Substitutions in a minibinder against a PssE/Cps14G family glycosyltransferase

A loop phenylalanine, the second of an adjacent pair just ahead of the last helix, is the landmark of this site. The target is a PssE/Cps14G family polysaccharide biosynthesis glycosyltransferase from Alteromonadaceae, possibly just one domain of it. All structures and outcomes here are computed predictions, not assay measurements.

Target sequence: MMIFVTVGTTCFDELIGYMDVLAKHYEHQIILQTGPSTYIPSNASYFDFTNDIEAMYDKADIIVSHAGAGSTYKLLELEKPLILVPNLERVDKHQSDIATFMENNRHALVAWEYVQIPKMIDKIVQNTVVLKPFKKKAFFAQERLRSEILRSVGEES

Starting 63-residue binder: GYVYFFVTVLNKKDEILLEKDVRIEFAAKDVERYKGQFHPFKFISKEGETRTIELFAPKVEPN

Predicted structure:
Amino acid sequence: MMIFVTVGTTCFDELIGYMDVLAKHYEHQIILQTGPSTYIPSNASYFDFTNDIEAMYDKADIIVSHAGAGSTYKLLELEKPLILVPNLERVDKHQSDIATFMENNRHALVAWEYVQIPKMIDKIVQNTVVLKPFKKKAFFAQERLRSEILRSVGEES
Amino acid sequence: GYVYFFVTVLNKKDEILLEKDVRIEFAAKDVERYKGQFHPFKFISKEGETRTIELFAPKVEPN
């Protein structure tokens, strides 16, 4: 099996390092997207960024990902086995909130500790995991929402 | 009440330019309708580039 590990555009040395050590004698192939992480893998294949992340998603049998919102949403659309690893080293709590939401709704597995990751991979390989598809719902839009969001990111005044 | 949006700004290659938390107040009756919702929309940046904003709201405060 091929396990694709991604941290998107964030620094997540602890996850990258754990998965690299795991890769040394692992029966599954591990490929790491390290992004801006400073840990340099010595066992797994890796890259920082790519122009075609979709090709990596398509090749992967299992995806292990940080719990960034955009990344998580995109990965859930693929309907591939997904293990979220929230980056708890960050100051904000948004990755833990995203991970909690997805776990509670059974859309993804969530590894709150790194040692859970190989155990979850084993369960996926053995077909003992049942996950619900993440289905887009009709978005409830209010007229001012677009303007407030654009202002918040410095694009409207 | 409040809706907590995770905002992601993407360029035309879907590369992440910015991730930010934004809290927006709505009437209590409307707040729960945002929970778990995802919404992308496109805009033209101040520099004239097409970009995408993705909104995701995993958490709300109804009061």
């Amino acid at each position: 099996m091929m396990i694709f590990v991604t941290v998107g555009t964030t620094c997540f040395d602890e996850l990258i390092g754990y998965m690299d050590v795991l890769a040394k004698h692992y029966e599954h192939q591990i490929i790491l997207q390290t992004g801006p992480s400073t840990y340099i893998p010595s066992n797994a294949s890796y890259f920082d960024f790519t122009n075609d992340i979709e090709a990596m998603y398509d090749k992967a049998d299992i995806i292990v990902s940080h719990a960034g919102a955009g990344s998580t949403y995109k990965l859930l659309e693929l309907e591939k086995p997904l293990i979220l690893v929230p980056n708890l080293e960050r100051v904000d709590k948004h990755q833990s909130d995203i991970a909690t939401f997805m776990e509670n709704n059974r859309h993804a597995l969530v590894a709150w500790e790194y040692v859970q990751i190989p155990k979850m991979i084993d369960k996926i390989v053995q077909n003992t995991v049942v996950l619900k598809p993440f289905k887009k719902k009709a978005f409830f839009a209010q007229e001012r929402l677009r303007s407030e969001i654009l202002r918040s990111v410095g694009e409207e005044s | 009440g409040y809706v907590y949006f995770f905002v992601t700004v993407l360029n035309k290659k879907d590369e992440i330019l910015l991730e930010k938390d934004v809290r927006i107040e709505f009437a209590a009756k409307d707040v729960e309708r945002y929970k778990g919702q995802f919404h992308p929309f496109k805009f033209i940046s101040k520099e004239g580039e097409t970009r995408t904003i993705e909104l995701f709201a995993p958490k709300v405060e109804p009061n």

That landmark is target Phe140, which meets the binder's helix. The binder's strands lie against the target helix running from Arg144 to Val153 and reach a second patch around Tyr73 and Ile98. Substitutions are always in the binder, and each variant is compared with the incumbent, the best design so far.

p.Phe5Ser/p.Lys59Ile is predicted to be strongly deleterious. Phe5, in strand 1, rests against target Leu145, while Lys59, in strand 5, has no steady partner. The variant cannot be placed reliably on the target, so its contacts are unknown. Losing a hydrophobic ring is a plausible cause, but the two changes are not separated.

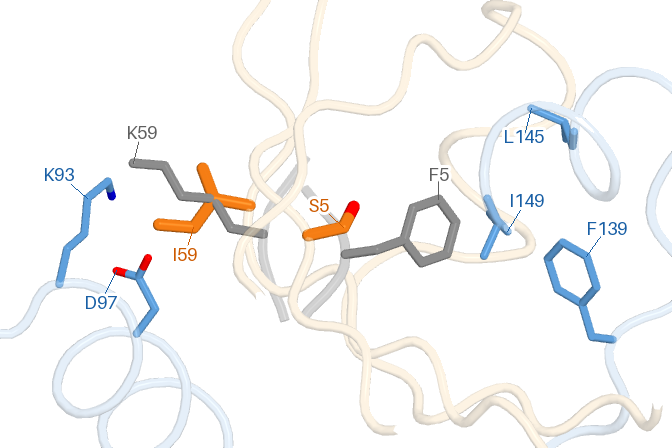
p.Phe5Ser/p.Lys59Ile, with target Asp97, Leu145 and Ile149; old side chains are gray, new ones orange and target residues blue. In every panel, a dashed line is a polar contact in that particular model; the text follows the consensus of the predictions, so the two can differ.

p.Tyr34Lys/p.His39Tyr ranks lower. In the binder helix, Tyr34 lies against target Phe139 and Phe140 and hydrogen bonds to the Phe140 backbone, whereas lysine only grazes Phe140. In strand 3, Tyr39 trades histidine's contact with Phe139 for Phe140 and a hydrogen bond to Gln142. A charged chain probably covers this aromatic patch poorly, though either substitution could be responsible.

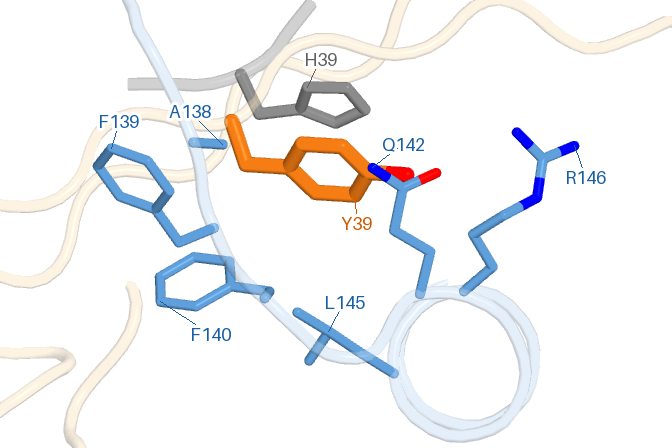
p.His39Tyr, with target Phe139, Phe140 and Gln142.

p.Phe5Trp/p.Ile24Ala is predicted to be neutral. Trp5 keeps target Leu145 and adds Phe139 and Ile149. In strand 2, Ile24 lies on Glu148 and Ile149, but alanine only brushes Glu148. The larger ring may make up for the smaller neighbor. The starting design remains the incumbent.

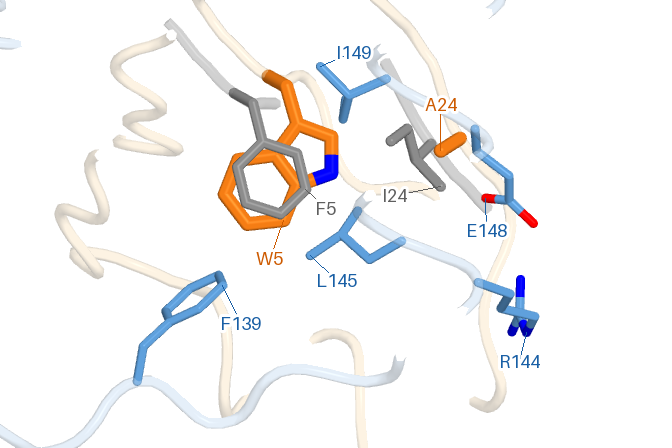
p.Phe5Trp/p.Ile24Ala, with target Phe139, Leu145, Glu148 and Ile149.

p.Arg33Ile ranks about level and is not kept. Arginine and isoleucine both lean on target Phe140 from the binder helix, which suggests that the contact uses the side chain's carbons and does not need its charge.

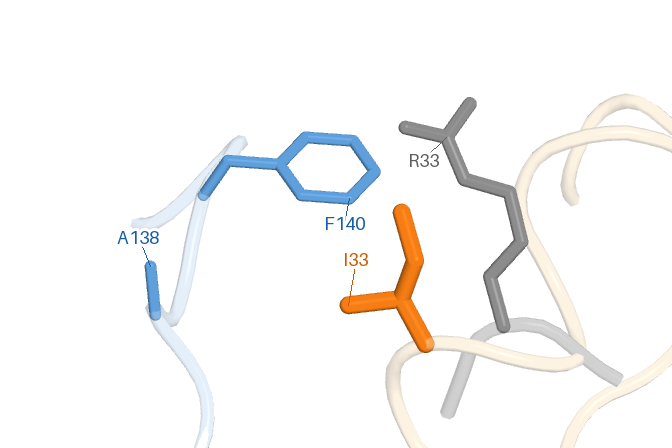
p.Arg33Ile, with target Ala138 and Phe140.

With p.Lys46Gln, the predicted effect is neutral, and the incumbent stays. This loop residue loses its packing against target Glu155 but retains hydrogen bonds to Gly154 and Glu155. Both bonds involve backbone atoms, which may be why the lysine charge is dispensable.

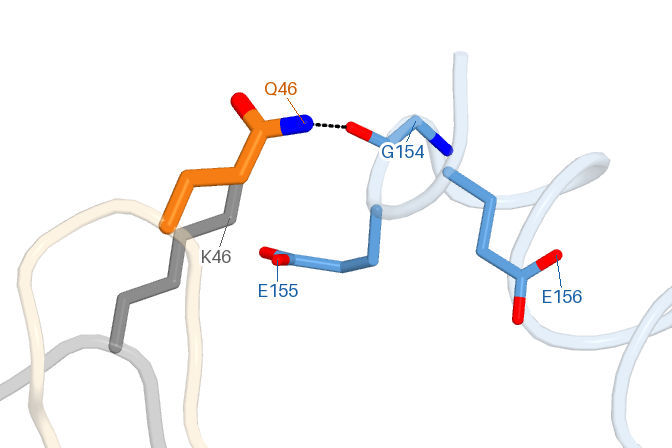
p.Lys46Gln, with target Gly154 and Glu155.

p.Glu25Gln/p.Phe56Trp is predicted to be beneficial and becomes the incumbent. Residue 25, in strand 2, keeps its backbone hydrogen bond to target Arg144 while shedding a negative charge. In strand 4, Trp56 retains Ile98 and Phe101 and exchanges Met102 for Asp97. A broader ring could cover this helical surface better, but neither substitution is tested alone.

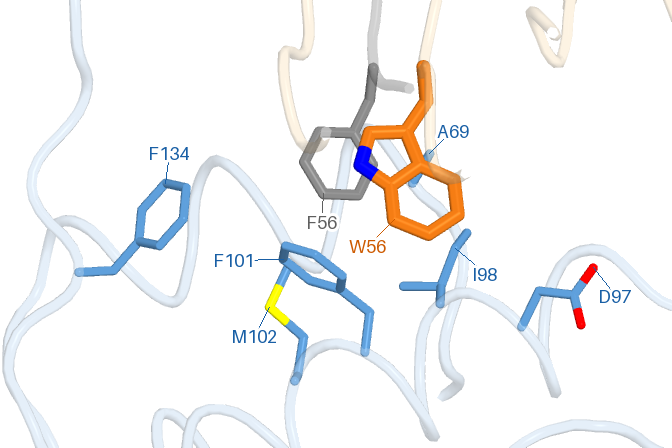
p.Phe56Trp, with target Asp97, Ile98, Phe101 and Met102.

p.Leu55Tyr ranks lower. Both side chains at this strand 4 position touch target Leu145 and Ile149, so the direct contacts do not explain the drop. Elsewhere, binder Tyr34 loses its bond to the Phe140 backbone, and Phe26 and Asp30 lose Gln142. The bulkier ring may be displacing its surroundings.

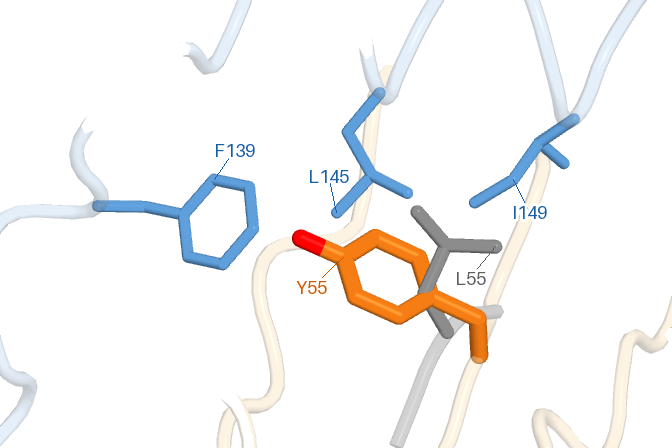
p.Leu55Tyr, with target Phe139, Leu145 and Ile149.

p.Gln37Tyr is predicted to be deleterious. Gln37, in strand 3, touches target Phe139. Tyrosine instead reaches Thr72, Tyr73, Leu76, Met102 and Phe134, and its backbone bonds to that of Lys137. Meanwhile binder Asp30 loses Phe140 and Gln142, and Phe26 loses Gln142. The new contacts may come at the cost of how the binder helix sits.

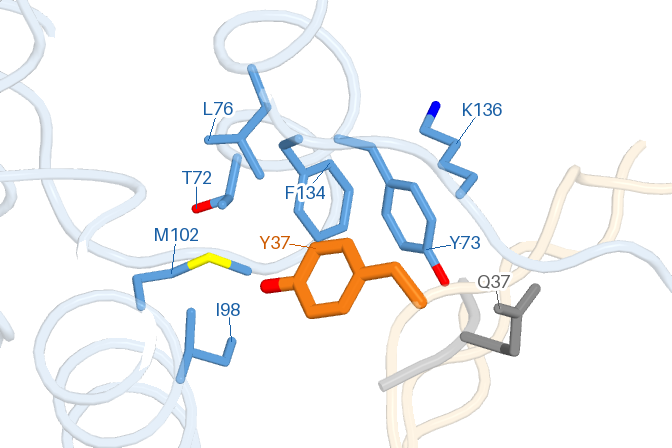
p.Gln37Tyr, with target Thr72, Tyr73, Leu76, Met102 and Phe134.

p.Val22Gly ranks far lower. Val22, in strand 2, fits against target Ile149 and Ser152, and glycine holds no lasting contact. The substitution removes hydrophobic cover from the target helix and probably also loosens the strand, since valine favors sheet structure and glycine is flexible.

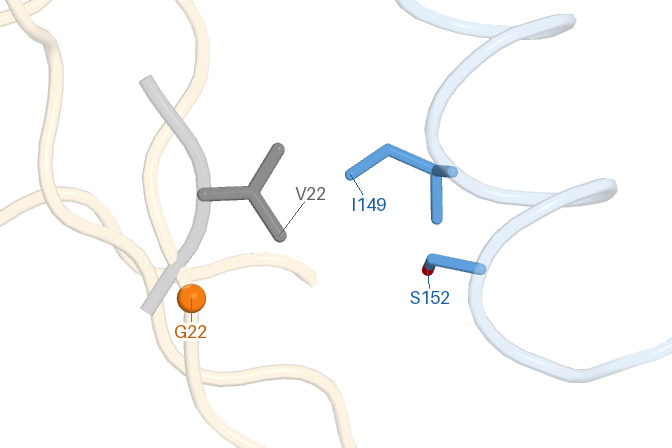
p.Val22Gly, with target Ile149 and Ser152.

For p.Phe6Ser, the prediction is strongly deleterious. Phe6, in strand 1, lies against target His94 and Asp97, while serine reaches only His94. Binder Phe38 also loses Gly70, and Ile53 loses Leu150. The direct loss looks modest for such a drop, so the ring may also support the binder's own structure.

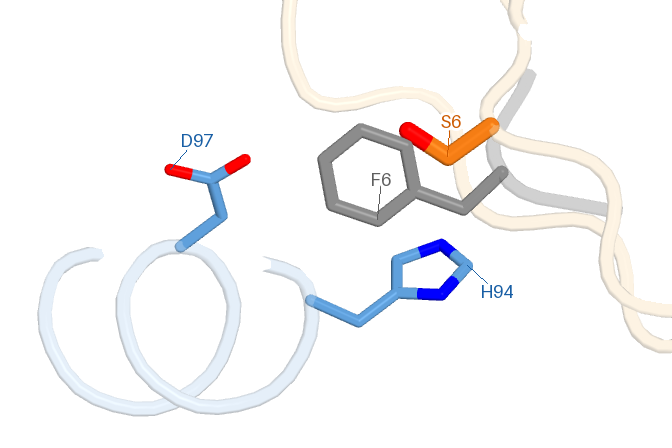
p.Phe6Ser, with target His94 and Asp97.

p.Phe38Ser ranks far below the incumbent. From strand 3, Phe38 covers target Ala69, Gly70 and Tyr73, of which serine keeps only Tyr73. Alanine and glycine leave room for a ring to approach the helix closely, and serine is presumably too small and polar to fill it. A new salt bridge from binder Asp14 to target Lys74 does not compensate.

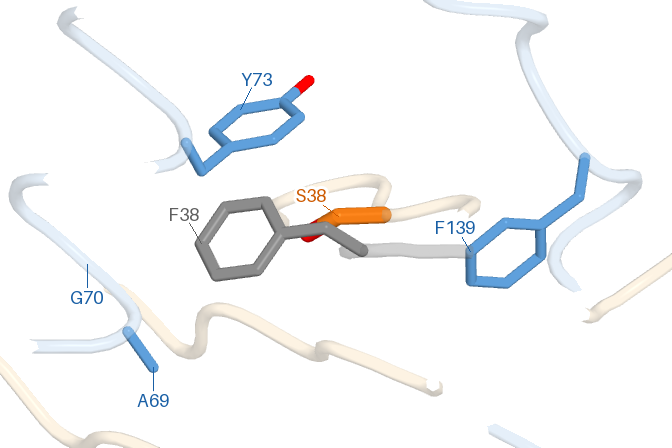
p.Phe38Ser, with target Ala69, Gly70 and Tyr73.

p.Phe43Tyr ranks higher and is carried forward. Both rings at this strand 3 position lie on target Leu150 and Glu155. A hydroxyl may suit this partly polar edge, although it shows no hydrogen bond. Farther off, binder Phe5 gains Phe139 and Gln37 gains Lys135 and Lys136, while Glu19 loses a salt bridge to Arg90. The local contacts leave the gain unexplained.

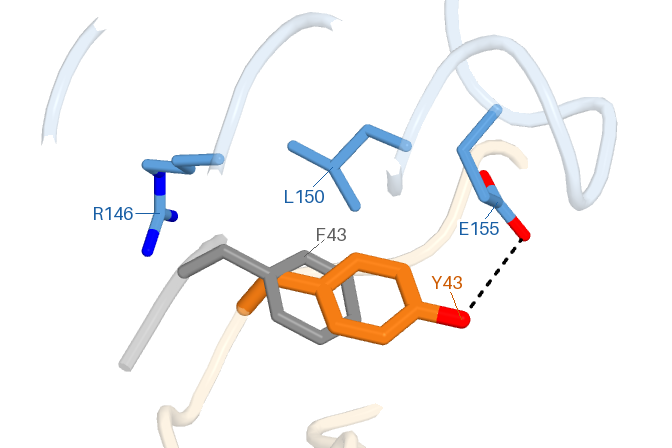
p.Phe43Tyr, with target Leu150 and Glu155.

p.Glu19Tyr/p.Tyr43Arg is predicted to be strongly deleterious. In strand 2, Tyr19 removes a like charge near target Asp92, touches His94 and hydrogen bonds to Asp97. Arg43 keeps Leu150 and adds a salt bridge and a hydrogen bond with Glu155. However, binder Lys42 loses its backbone bond to Arg146, and Gln37 loses Lys135 and Lys136. Those losses may outweigh the attractive new pairings, and neither substitution can be singled out.

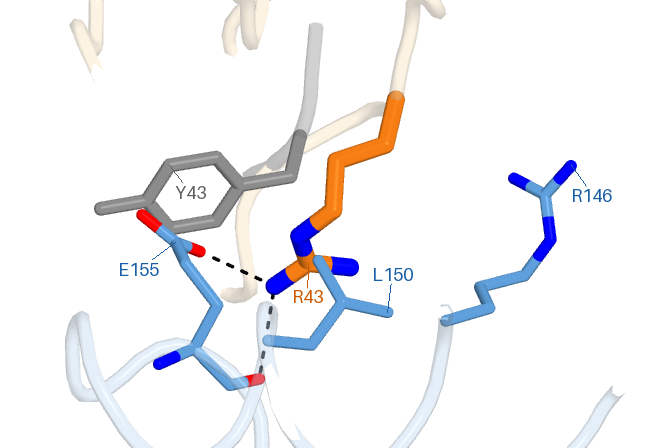
p.Tyr43Arg, with target Arg146, Leu150 and Glu155.

p.Arg33Lys is neutral in the predictions and is not adopted. Lysine only skims target Lys137 and Phe140, where arginine rests on Phe140. Together with the isoleucine result, this suggests a tolerant position whose contact contributes little.

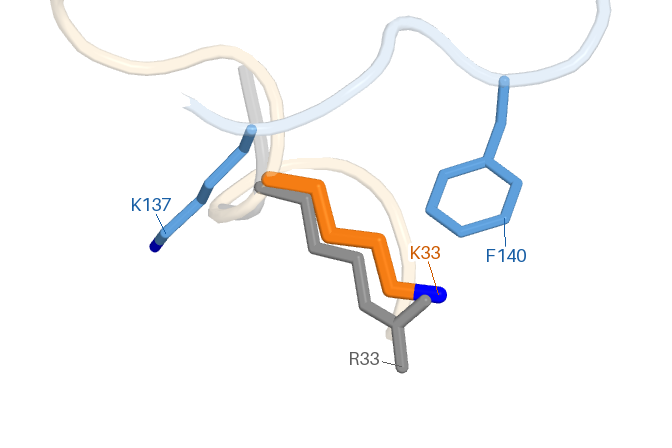
p.Arg33Lys, with target Lys137 and Phe140.

p.Tyr34Leu/p.Trp56Phe ranks lower. Leu34 keeps target Phe139 and Phe140 but cannot make tyrosine's hydrogen bond. In this incumbent, Trp56 hydrogen bonds to Tyr73 and contacts Tyr73, Asp97, Ile98 and Phe101, whereas phenylalanine touches only Ile98 and Met102. The result fits a preference for tryptophan at 56, but the lost ring at 34 could equally matter.

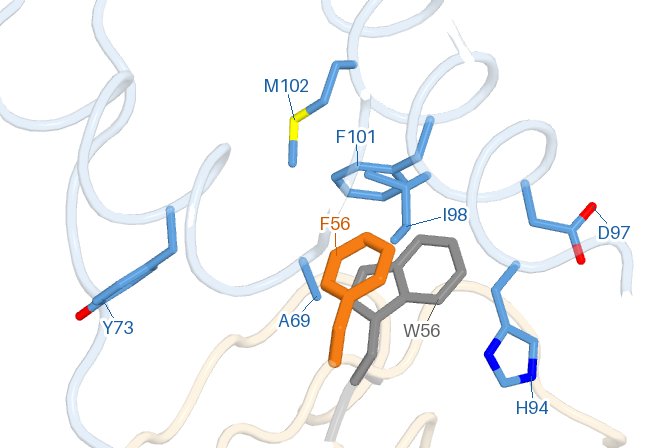
p.Trp56Phe, with target Tyr73, Asp97, Ile98, Phe101 and Met102.

p.Tyr34Phe is predicted to be beneficial and becomes the incumbent. Phe34 gives up target Phe139 and the hydrogen bond to Phe140, but stays against Phe140 and gains Leu145. Binder Ile24 and Phe26 also pick up Leu145. The hydroxyl is thus dispensable, and removing it seems to let a hydrophobic cluster close around that leucine. A preference for a nonpolar ring also fits the lysine and leucine variants, though both carry a second change.

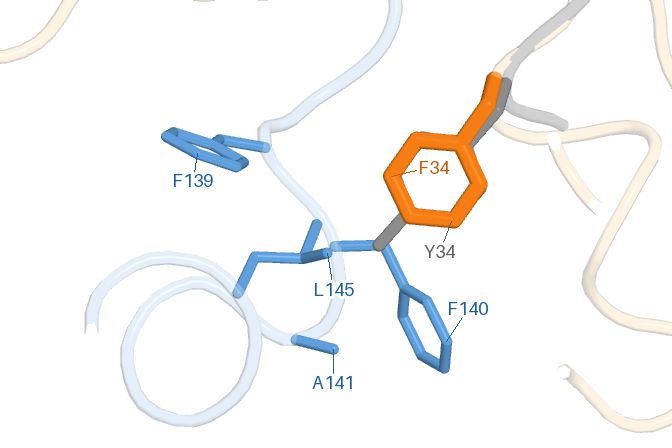
p.Tyr34Phe, with target Phe139, Phe140 and Leu145.

The best design overall carries p.Glu25Gln/p.Tyr34Phe/p.Phe43Tyr/p.Phe56Trp. It ranks far higher than the start, and its interface is predicted with confidence.

Final binder: GYVYFFVTVLNKKDEILLEKDVRIQFAAKDVERFKGQFHPFKYISKEGETRTIELWAPKVEPN

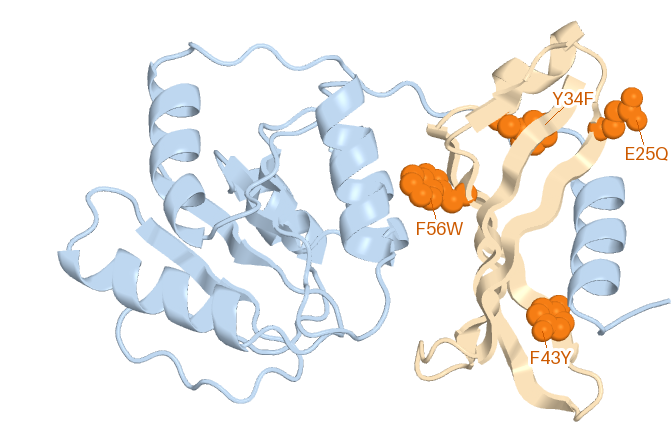
The final complex, with the target pale blue, the binder pale orange and side chains that differ from the start as orange spheres.

The predictions favor hydrophobic cover over target Phe139, Phe140, Leu145, Ile149 and Leu150. On the binder, that means valine at 22, leucine rather than tyrosine at 55, phenylalanine at 34 and tyrosine at 43, alongside the untested Phe26, Phe41 and Ile53. At the second patch they favor Phe38 over target Ala69, Gly70 and Tyr73, and retaining Phe6, even though it shows no steady target contact in the final model. Trp56 against Ile98 and Phe101 and a large aromatic at 5 also look preferable, on the evidence of paired substitutions only. Positions 33 and 46 tolerate the changes tried.

The predictions disfavor shrinking 6 or 38 to serine, or 22 to glycine, and putting tyrosine at 37 or 55. Extra contacts and salt bridges are no guarantee of a higher rank, particularly when existing contacts along the target's loop and last helix are lost in exchange.